# Substitutions in a nanobody against an IS136 protein

The target was the uncharacterized protein of insertion element IS136 from Agrobacterium tumefaciens.

Target sequence: MGNHAMLLEKHTAVRKGRLHDGKVMVMRSNLRWCSDGLEFACWNGEVIRLAFIIDAFDREIIAWTAVANAGISGSDVRDMMLEAVEKRFHATRAPHAIEHLSDNGSAYTARDTRLFAQALNLTPCFTPVASPQSNGMSEAFVKTLKRDYIRISALPDAQTALRLIDGWIEDYNEIHPHSALKMASPRQFIRAKSI

Starting nanobody, numbered sequentially rather than by an antibody scheme: QVQLQESGGGLVQPGGSLRLSCAASGFELYLFEMSWVRQAPGEGREWVSTIEVFGGTTYYADSVEGRFTIARDNVKNTLYLLMDSLKSDDTAVYYCARQRSKSGRPSYDYWGQGTQVTVSS

All structures and effects on binding described here are a computational model's plausible estimates, not measurements.

## CDR3 and the acidic helical surface

In trial 1, R100K+S103L was predicted to be a large setback relative to the starting design, which served as the first reference. The binder's R100 had formed salt bridges with target D79 and E86 while packing against D79 and L82. Binder S103 had hydrogen bonded to a target strand, reaching T65 through its own backbone and also engaging the backbone of A66.

The variant could not be placed reliably on the target. Lysine keeps the charge of arginine but lacks its broad guanidinium group, and leucine lacks the hydroxyl of serine, so either substitution could have been responsible.

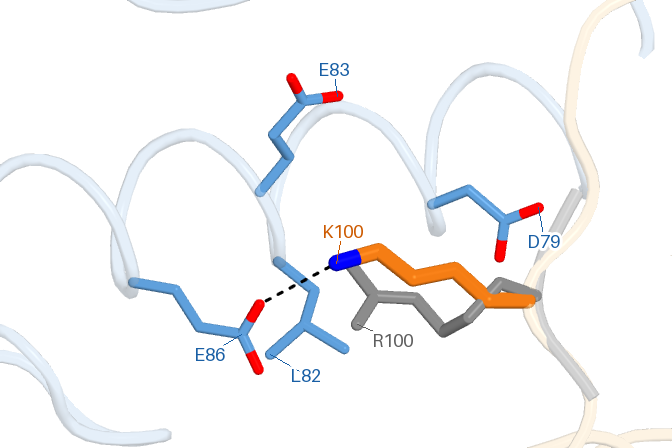
R100K with target D79, L82, E83 and E86, showing the old side chain in gray, the new one in orange and target residues in blue. The close-ups each come from a single predicted structure, whose polar contacts are dashed; some don't hold up in repeat predictions, and the text doesn't count them.

In trial 2, the S101R+G104N variant's predicted engagement with the target remained about steady. Binder S101 had rested against target S75 and hydrogen bonded to D76 and, through its backbone, to D79. Arginine kept the packing, hydrogen bonded to target S73 and S75, and formed a salt bridge with D76. Binder position 104 only grazed the target with either residue.

Elsewhere, binder K102 gained a salt bridge to target D79 but lost its hydrogen bond to the W64 backbone, and the binder's F54 and R100 lost some packing. Gains and losses may have canceled, and the reference was unchanged.

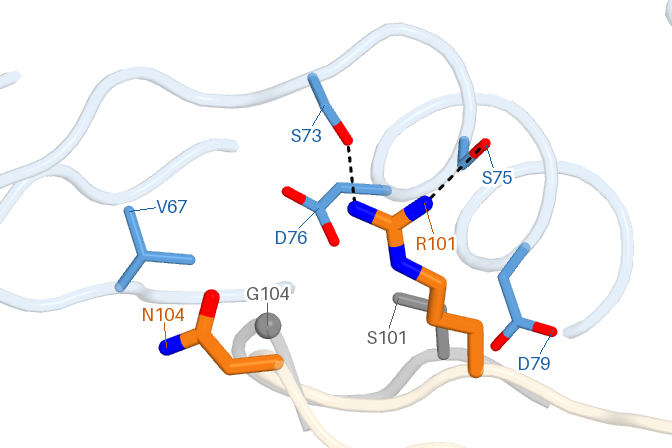
S101R+G104N with target V67, S73, S75, D76 and D79.

Trial 3, R100Y+G104L, gave a large loss in computed affinity and no dependable binding geometry. Tyrosine has no positive charge with which to replace the arginine's salt bridges to target D79 and E86. Leucine could also have crowded or stiffened the binder's loop where glycine had lain near target V67 and D76. The two effects could not be separated.

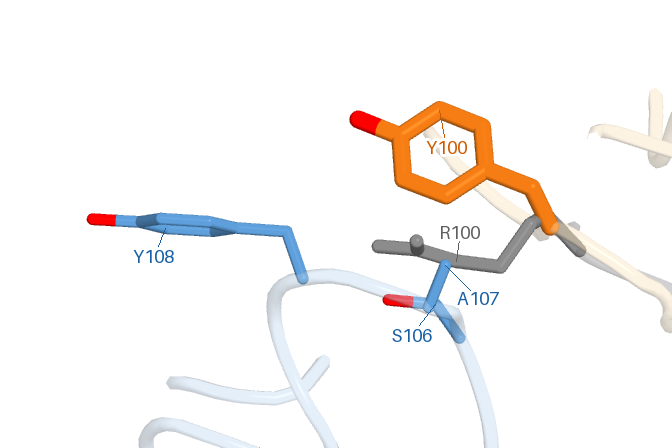
R100Y with target S106, A107 and Y108, the old binder superimposed on the new pose.

With F54Q+R100N, in trial 4, the binder's hold was expected to loosen greatly. F54, in the binder's CDR2, had packed against target D112, L115 and F116, a largely nonpolar helical patch suited to an aromatic ring. The variant put neutral amides in place of both that ring and the charged arginine, plausibly weakening two separate parts of the interface. Its position on the target was uncertain.

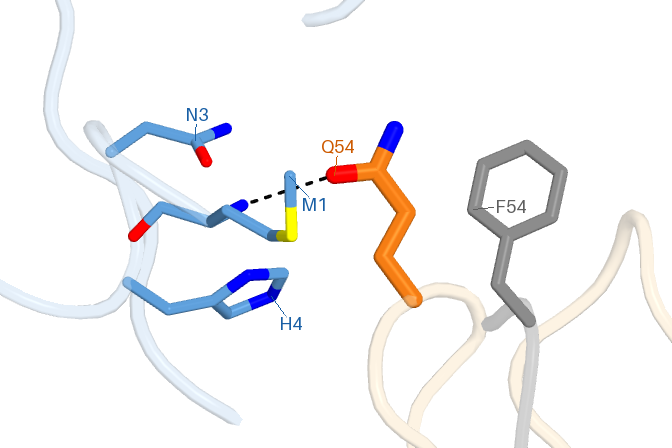
F54Q with target M1, N3 and H4, the old binder superimposed on the new pose.

In trial 5, F32M+R100K was classed by the prediction as strongly affinity-lowering. The binder's F32 and R100 had both leaned on target L82, and no trustworthy complex emerged once they were replaced. Flexible methionine might cover that leucine less well than a rigid ring. Both lysine variants had now fared poorly, hinting that charge alone was insufficient at binder position 100, although each carried another substitution.

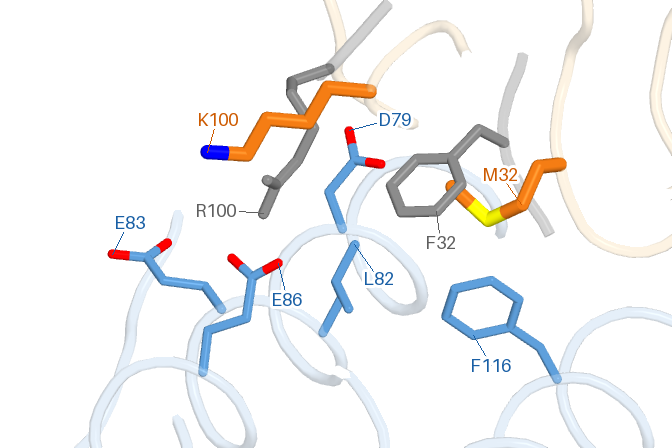
F32M+R100K with target D79, L82, E83, E86 and F116.

In trial 6, R100M alone was predicted to be a major setback. Methionine offers a long nonpolar chain that could in principle lie against target L82, but it cannot form salt bridges with D79 and E86. The model found no convincing placement. Replacing the arginine was thus enough for a large predicted loss, most plausibly because its charged end anchored CDR3 between those acidic residues.

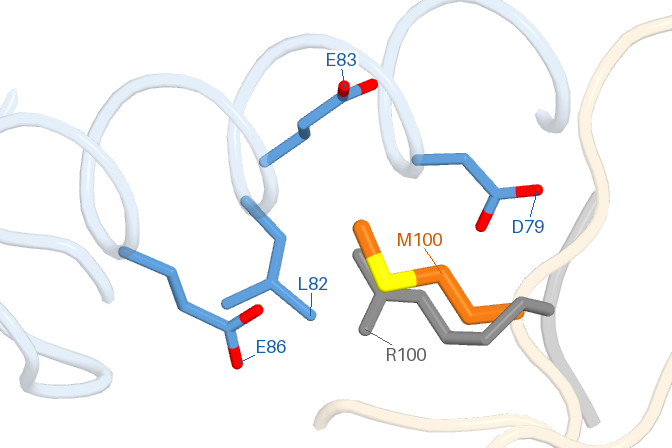
R100M with target D79, L82, E83 and E86.

## Position 31 in CDR1 and the base of CDR3

In trial 7, the L31D variant's modeled engagement faded sharply. Binder L31 had nestled against target F116 and A119, whereas the variant had no well-defined pose. Aspartate is costly to remove from water unless a polar partner awaits it, and neither target side chain supplies one. The result suggested that this site needed a hydrophobic residue.

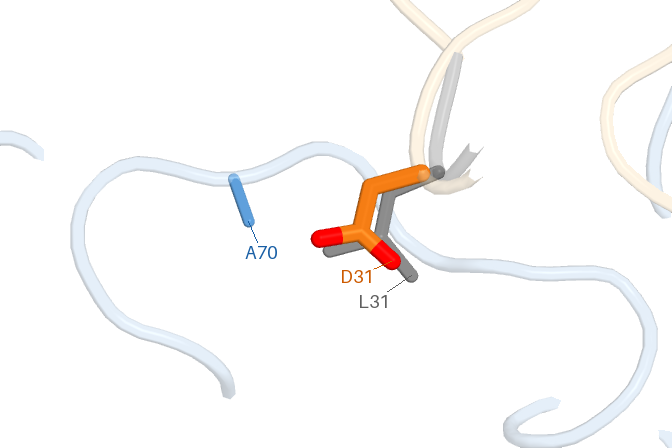
L31D with target A70, the old binder superimposed on the new pose.

Trial 8, R98H, produced a large loss in predicted affinity. Binder R98 had made only glancing contact with target E86, yet the histidine variant could not be positioned with confidence. The contacts did not explain so large an effect. Arginine may have supported the shape of CDR3 or supplied useful positive charge near the acidic surface.

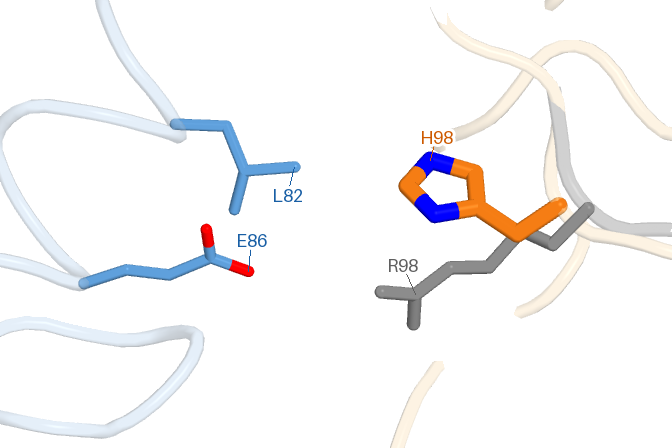
R98H with target L82 and E86.

## The middle of CDR3

With S103T, in trial 9, the binder's predicted hold probably loosened. Serine's hydrogen bonds with target T65 and A66 gave way to faint contact with T65, A66 and V67. Binder K102 lost its bond to the target W64 backbone and engaged D79, while binder S101 lost its backbone bond to that aspartate. Packing against target F116 passed from the binder's F54 to its F32.

Threonine retains a hydroxyl, so its extra methyl group may have disturbed the close fit against the strand. The starting design remained the reference.

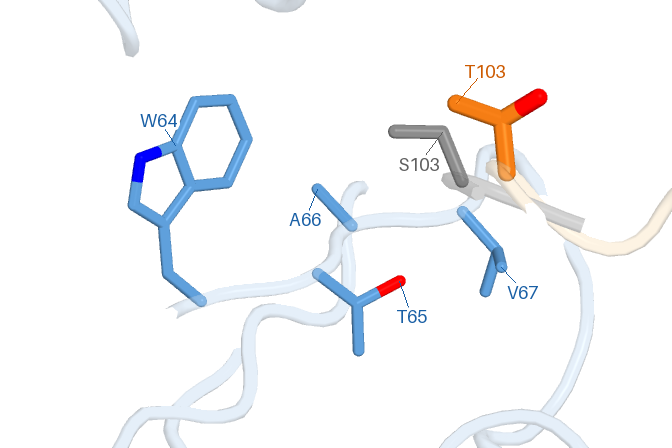
S103T with target W64, T65, A66 and V67.

In trial 10, S101V was predicted to be affinity-enhancing. Valine preserved the backbone hydrogen bond to target D79 but gave up serine's packing against S75 and hydrogen bond to D76. No new contact accounted for the gain, although a beta-branched residue may have steadied the loop in a suitable conformation. Since arginine's added polar contacts had brought no net benefit in trial 2, side-chain polarity appeared dispensable here. The S101V variant became the reference.

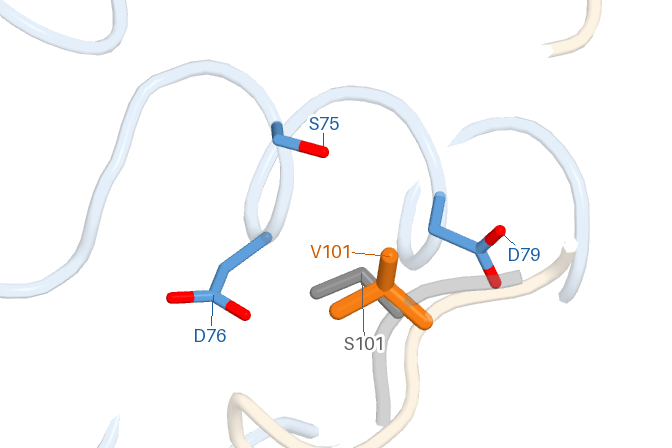
S101V with target S75, D76 and D79.

## CDR1 and its neighboring loops

In trial 11, E28P was a predicted improvement. Binder E28 had made no persistent contact with the target, whereas proline packed against T92 in a target loop. This added contact was a plausible cause. Proline might also have stiffened CDR1, and removing a negative charge could have helped near an acidic surface. The new reference carried E28P+S101V.

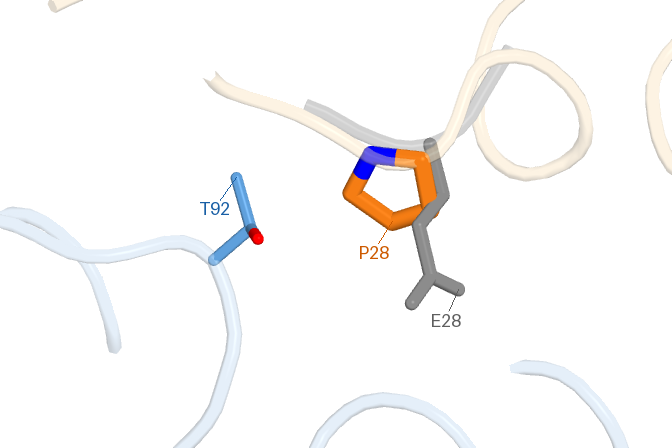
E28P with target T92.

In trial 12, the R100H+S103T variant's computed engagement fell far below that of the new reference. Binder R100 had still bridged target D79 and E86, and binder S103 had packed against target A66 as well as hydrogen bonding to the strand. The variant had no reliable pose. Histidine is shorter than arginine and mostly neutral, and threonine had already seemed unfavorable alone, so both could have contributed.

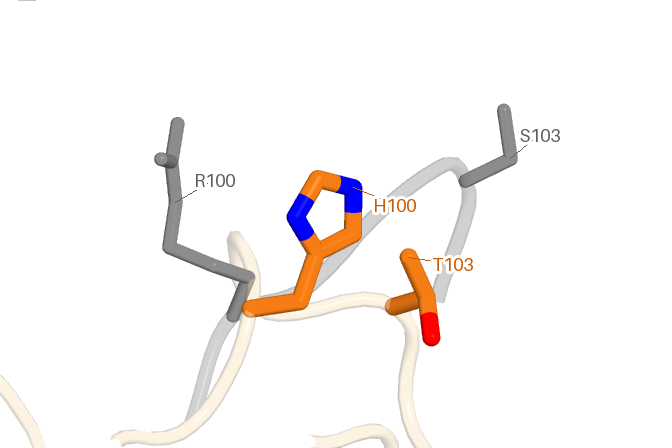
R100H+S103T, the old binder superimposed on the new pose, with no target residue near enough to draw.

Trial 13, F32V+G55T, showed a large loss in modeled affinity. Binder F32 had packed against target L82, which the smaller valine scarcely reached. Neither residue at binder position 55 made lasting contact with the target.

The surrounding interface also shifted: binder L31, F54 and R100 lost packing against target A119, L115 and L82, respectively. New contacts from binder V53, F54 and R98 to target F116, R78 and E86 apparently did not compensate. A gap left by the ring could explain this rearrangement, but so could altered CDR2 geometry after the loss of glycine.

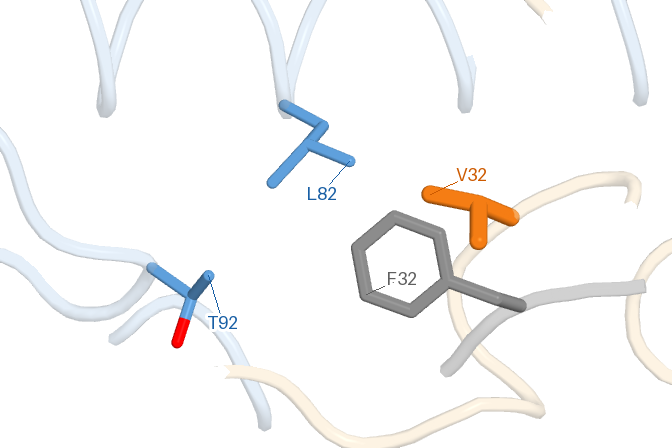
F32V with target L82 and T92.

With F32V+E33K, in trial 14, the binder's grip was expected to weaken greatly. Valine again only brushed target L82. Lysine hydrogen bonded to target S75, which glutamate had hardly touched, and the binder's V53, R98 and S103 also gained contacts. However, binder L31 lost its packing against target A119, and binder R100 lost both its packing and its salt bridge with target D79.

The recurrence of F32V in two large losses suggested a need for bulk beside target L82, although that substitution was never tested alone. Neither variant was carried forward.

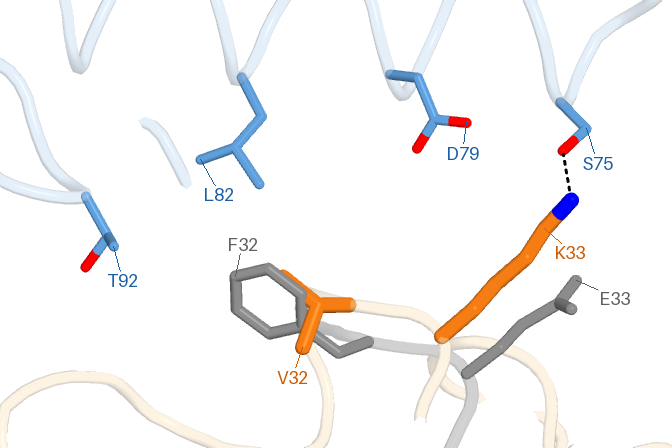
F32V+E33K with target S75, D79, L82 and T92.

In trial 15, Y30V+S103N was rated by the prediction as slightly affinity-enhancing. Binder Y30 had only skimmed target A119, and valine made no consistent contact. Asparagine preserved serine's hydrogen bonds with target T65 and A66, though not its packing against A66. Binder R100 also ceased to pack against target D79.

Unlike threonine, asparagine is unbranched at the beta carbon, which may have let it maintain the bonds to the strand. The contacts did not explain the small gain or assign it to either substitution. Both joined E28P and S101V in the reference.

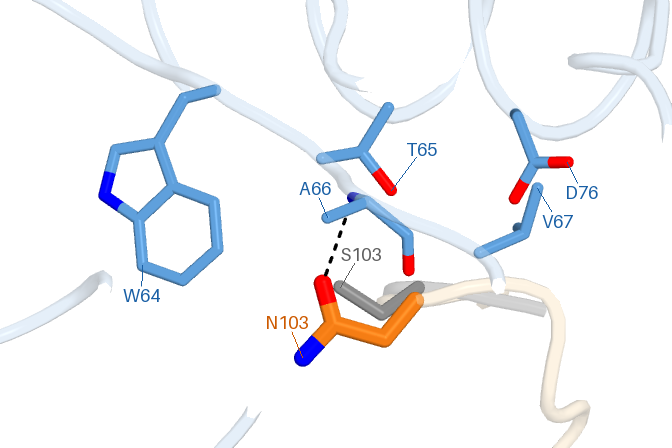
S103N with target W64, T65, A66, V67 and D76.

In trial 16, P28T+E33L was a predicted setback. Threonine lost the packing that proline had made against target T92, while leucine, like glutamate before it, made only marginal contact with target S75. Binder V53 and R100 gained packing against target D112 and D79, respectively. The outcome agreed with the benefit of proline in trial 11, although a cost from E33L could not be excluded. The reference was retained.

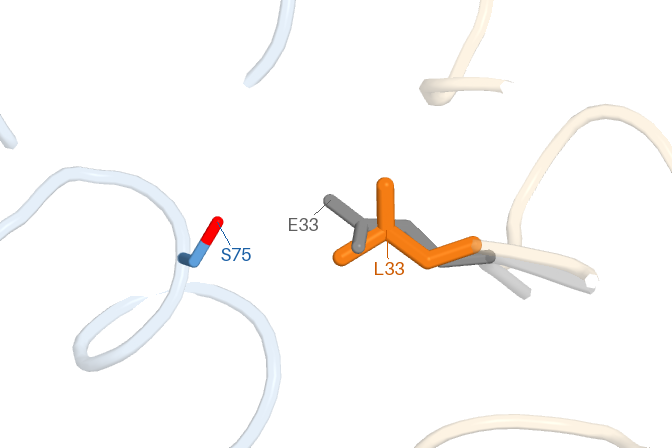
E33L with target S75.

## The interface as a whole

The best design was the variant from trial 15, carrying E28P+Y30V+S101V+S103N. In the predictions it ranked far above the starting design, and its interface was modeled with moderate confidence.

Final sequence: QVQLQESGGGLVQPGGSLRLSCAASGFPLVLFEMSWVRQAPGEGREWVSTIEVFGGTTYYADSVEGRFTIARDNVKNTLYLLMDSLKSDDTAVYYCARQRVKNGRPSYDYWGQGTQVTVSS

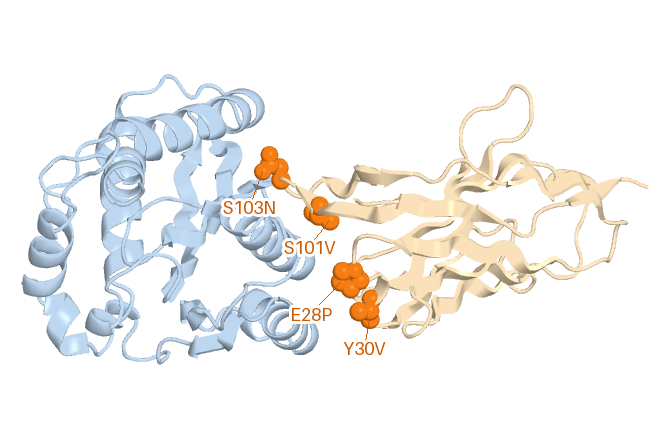
The whole final complex, with the target in pale blue, the binder in pale orange and the side chains that differ from the start as orange spheres.

The predictions favored a binder that met the target's acidic helix with positive charge. Binder R100 paired with target D79 and E86, and every variant lacking it fared far worse. Binder R98 also mattered despite little direct contact. Binder K102 paired with target E83, although it was never varied.

Beside these charges, the predictions favored hydrophobic packing: binder L31 against target F116 and A119, binder F32 against target L82, and binder F54 against target D112, L115 and F116. The evidence for the two aromatic rings came only from paired substitutions. Proline at binder position 28 extended the packing to target T92. Within CDR3, valine was preferred at 101, and serine or asparagine at 103 maintained the hydrogen bonds to the target strand.

The predictions argued against replacing the binder's R98 or R100 or placing an acid at 31 and, less firmly, against removing the rings at 32 and 54 or using threonine at 103. Binder E52 remained close to the like-charged target D112, a possible repulsion that no trial examined.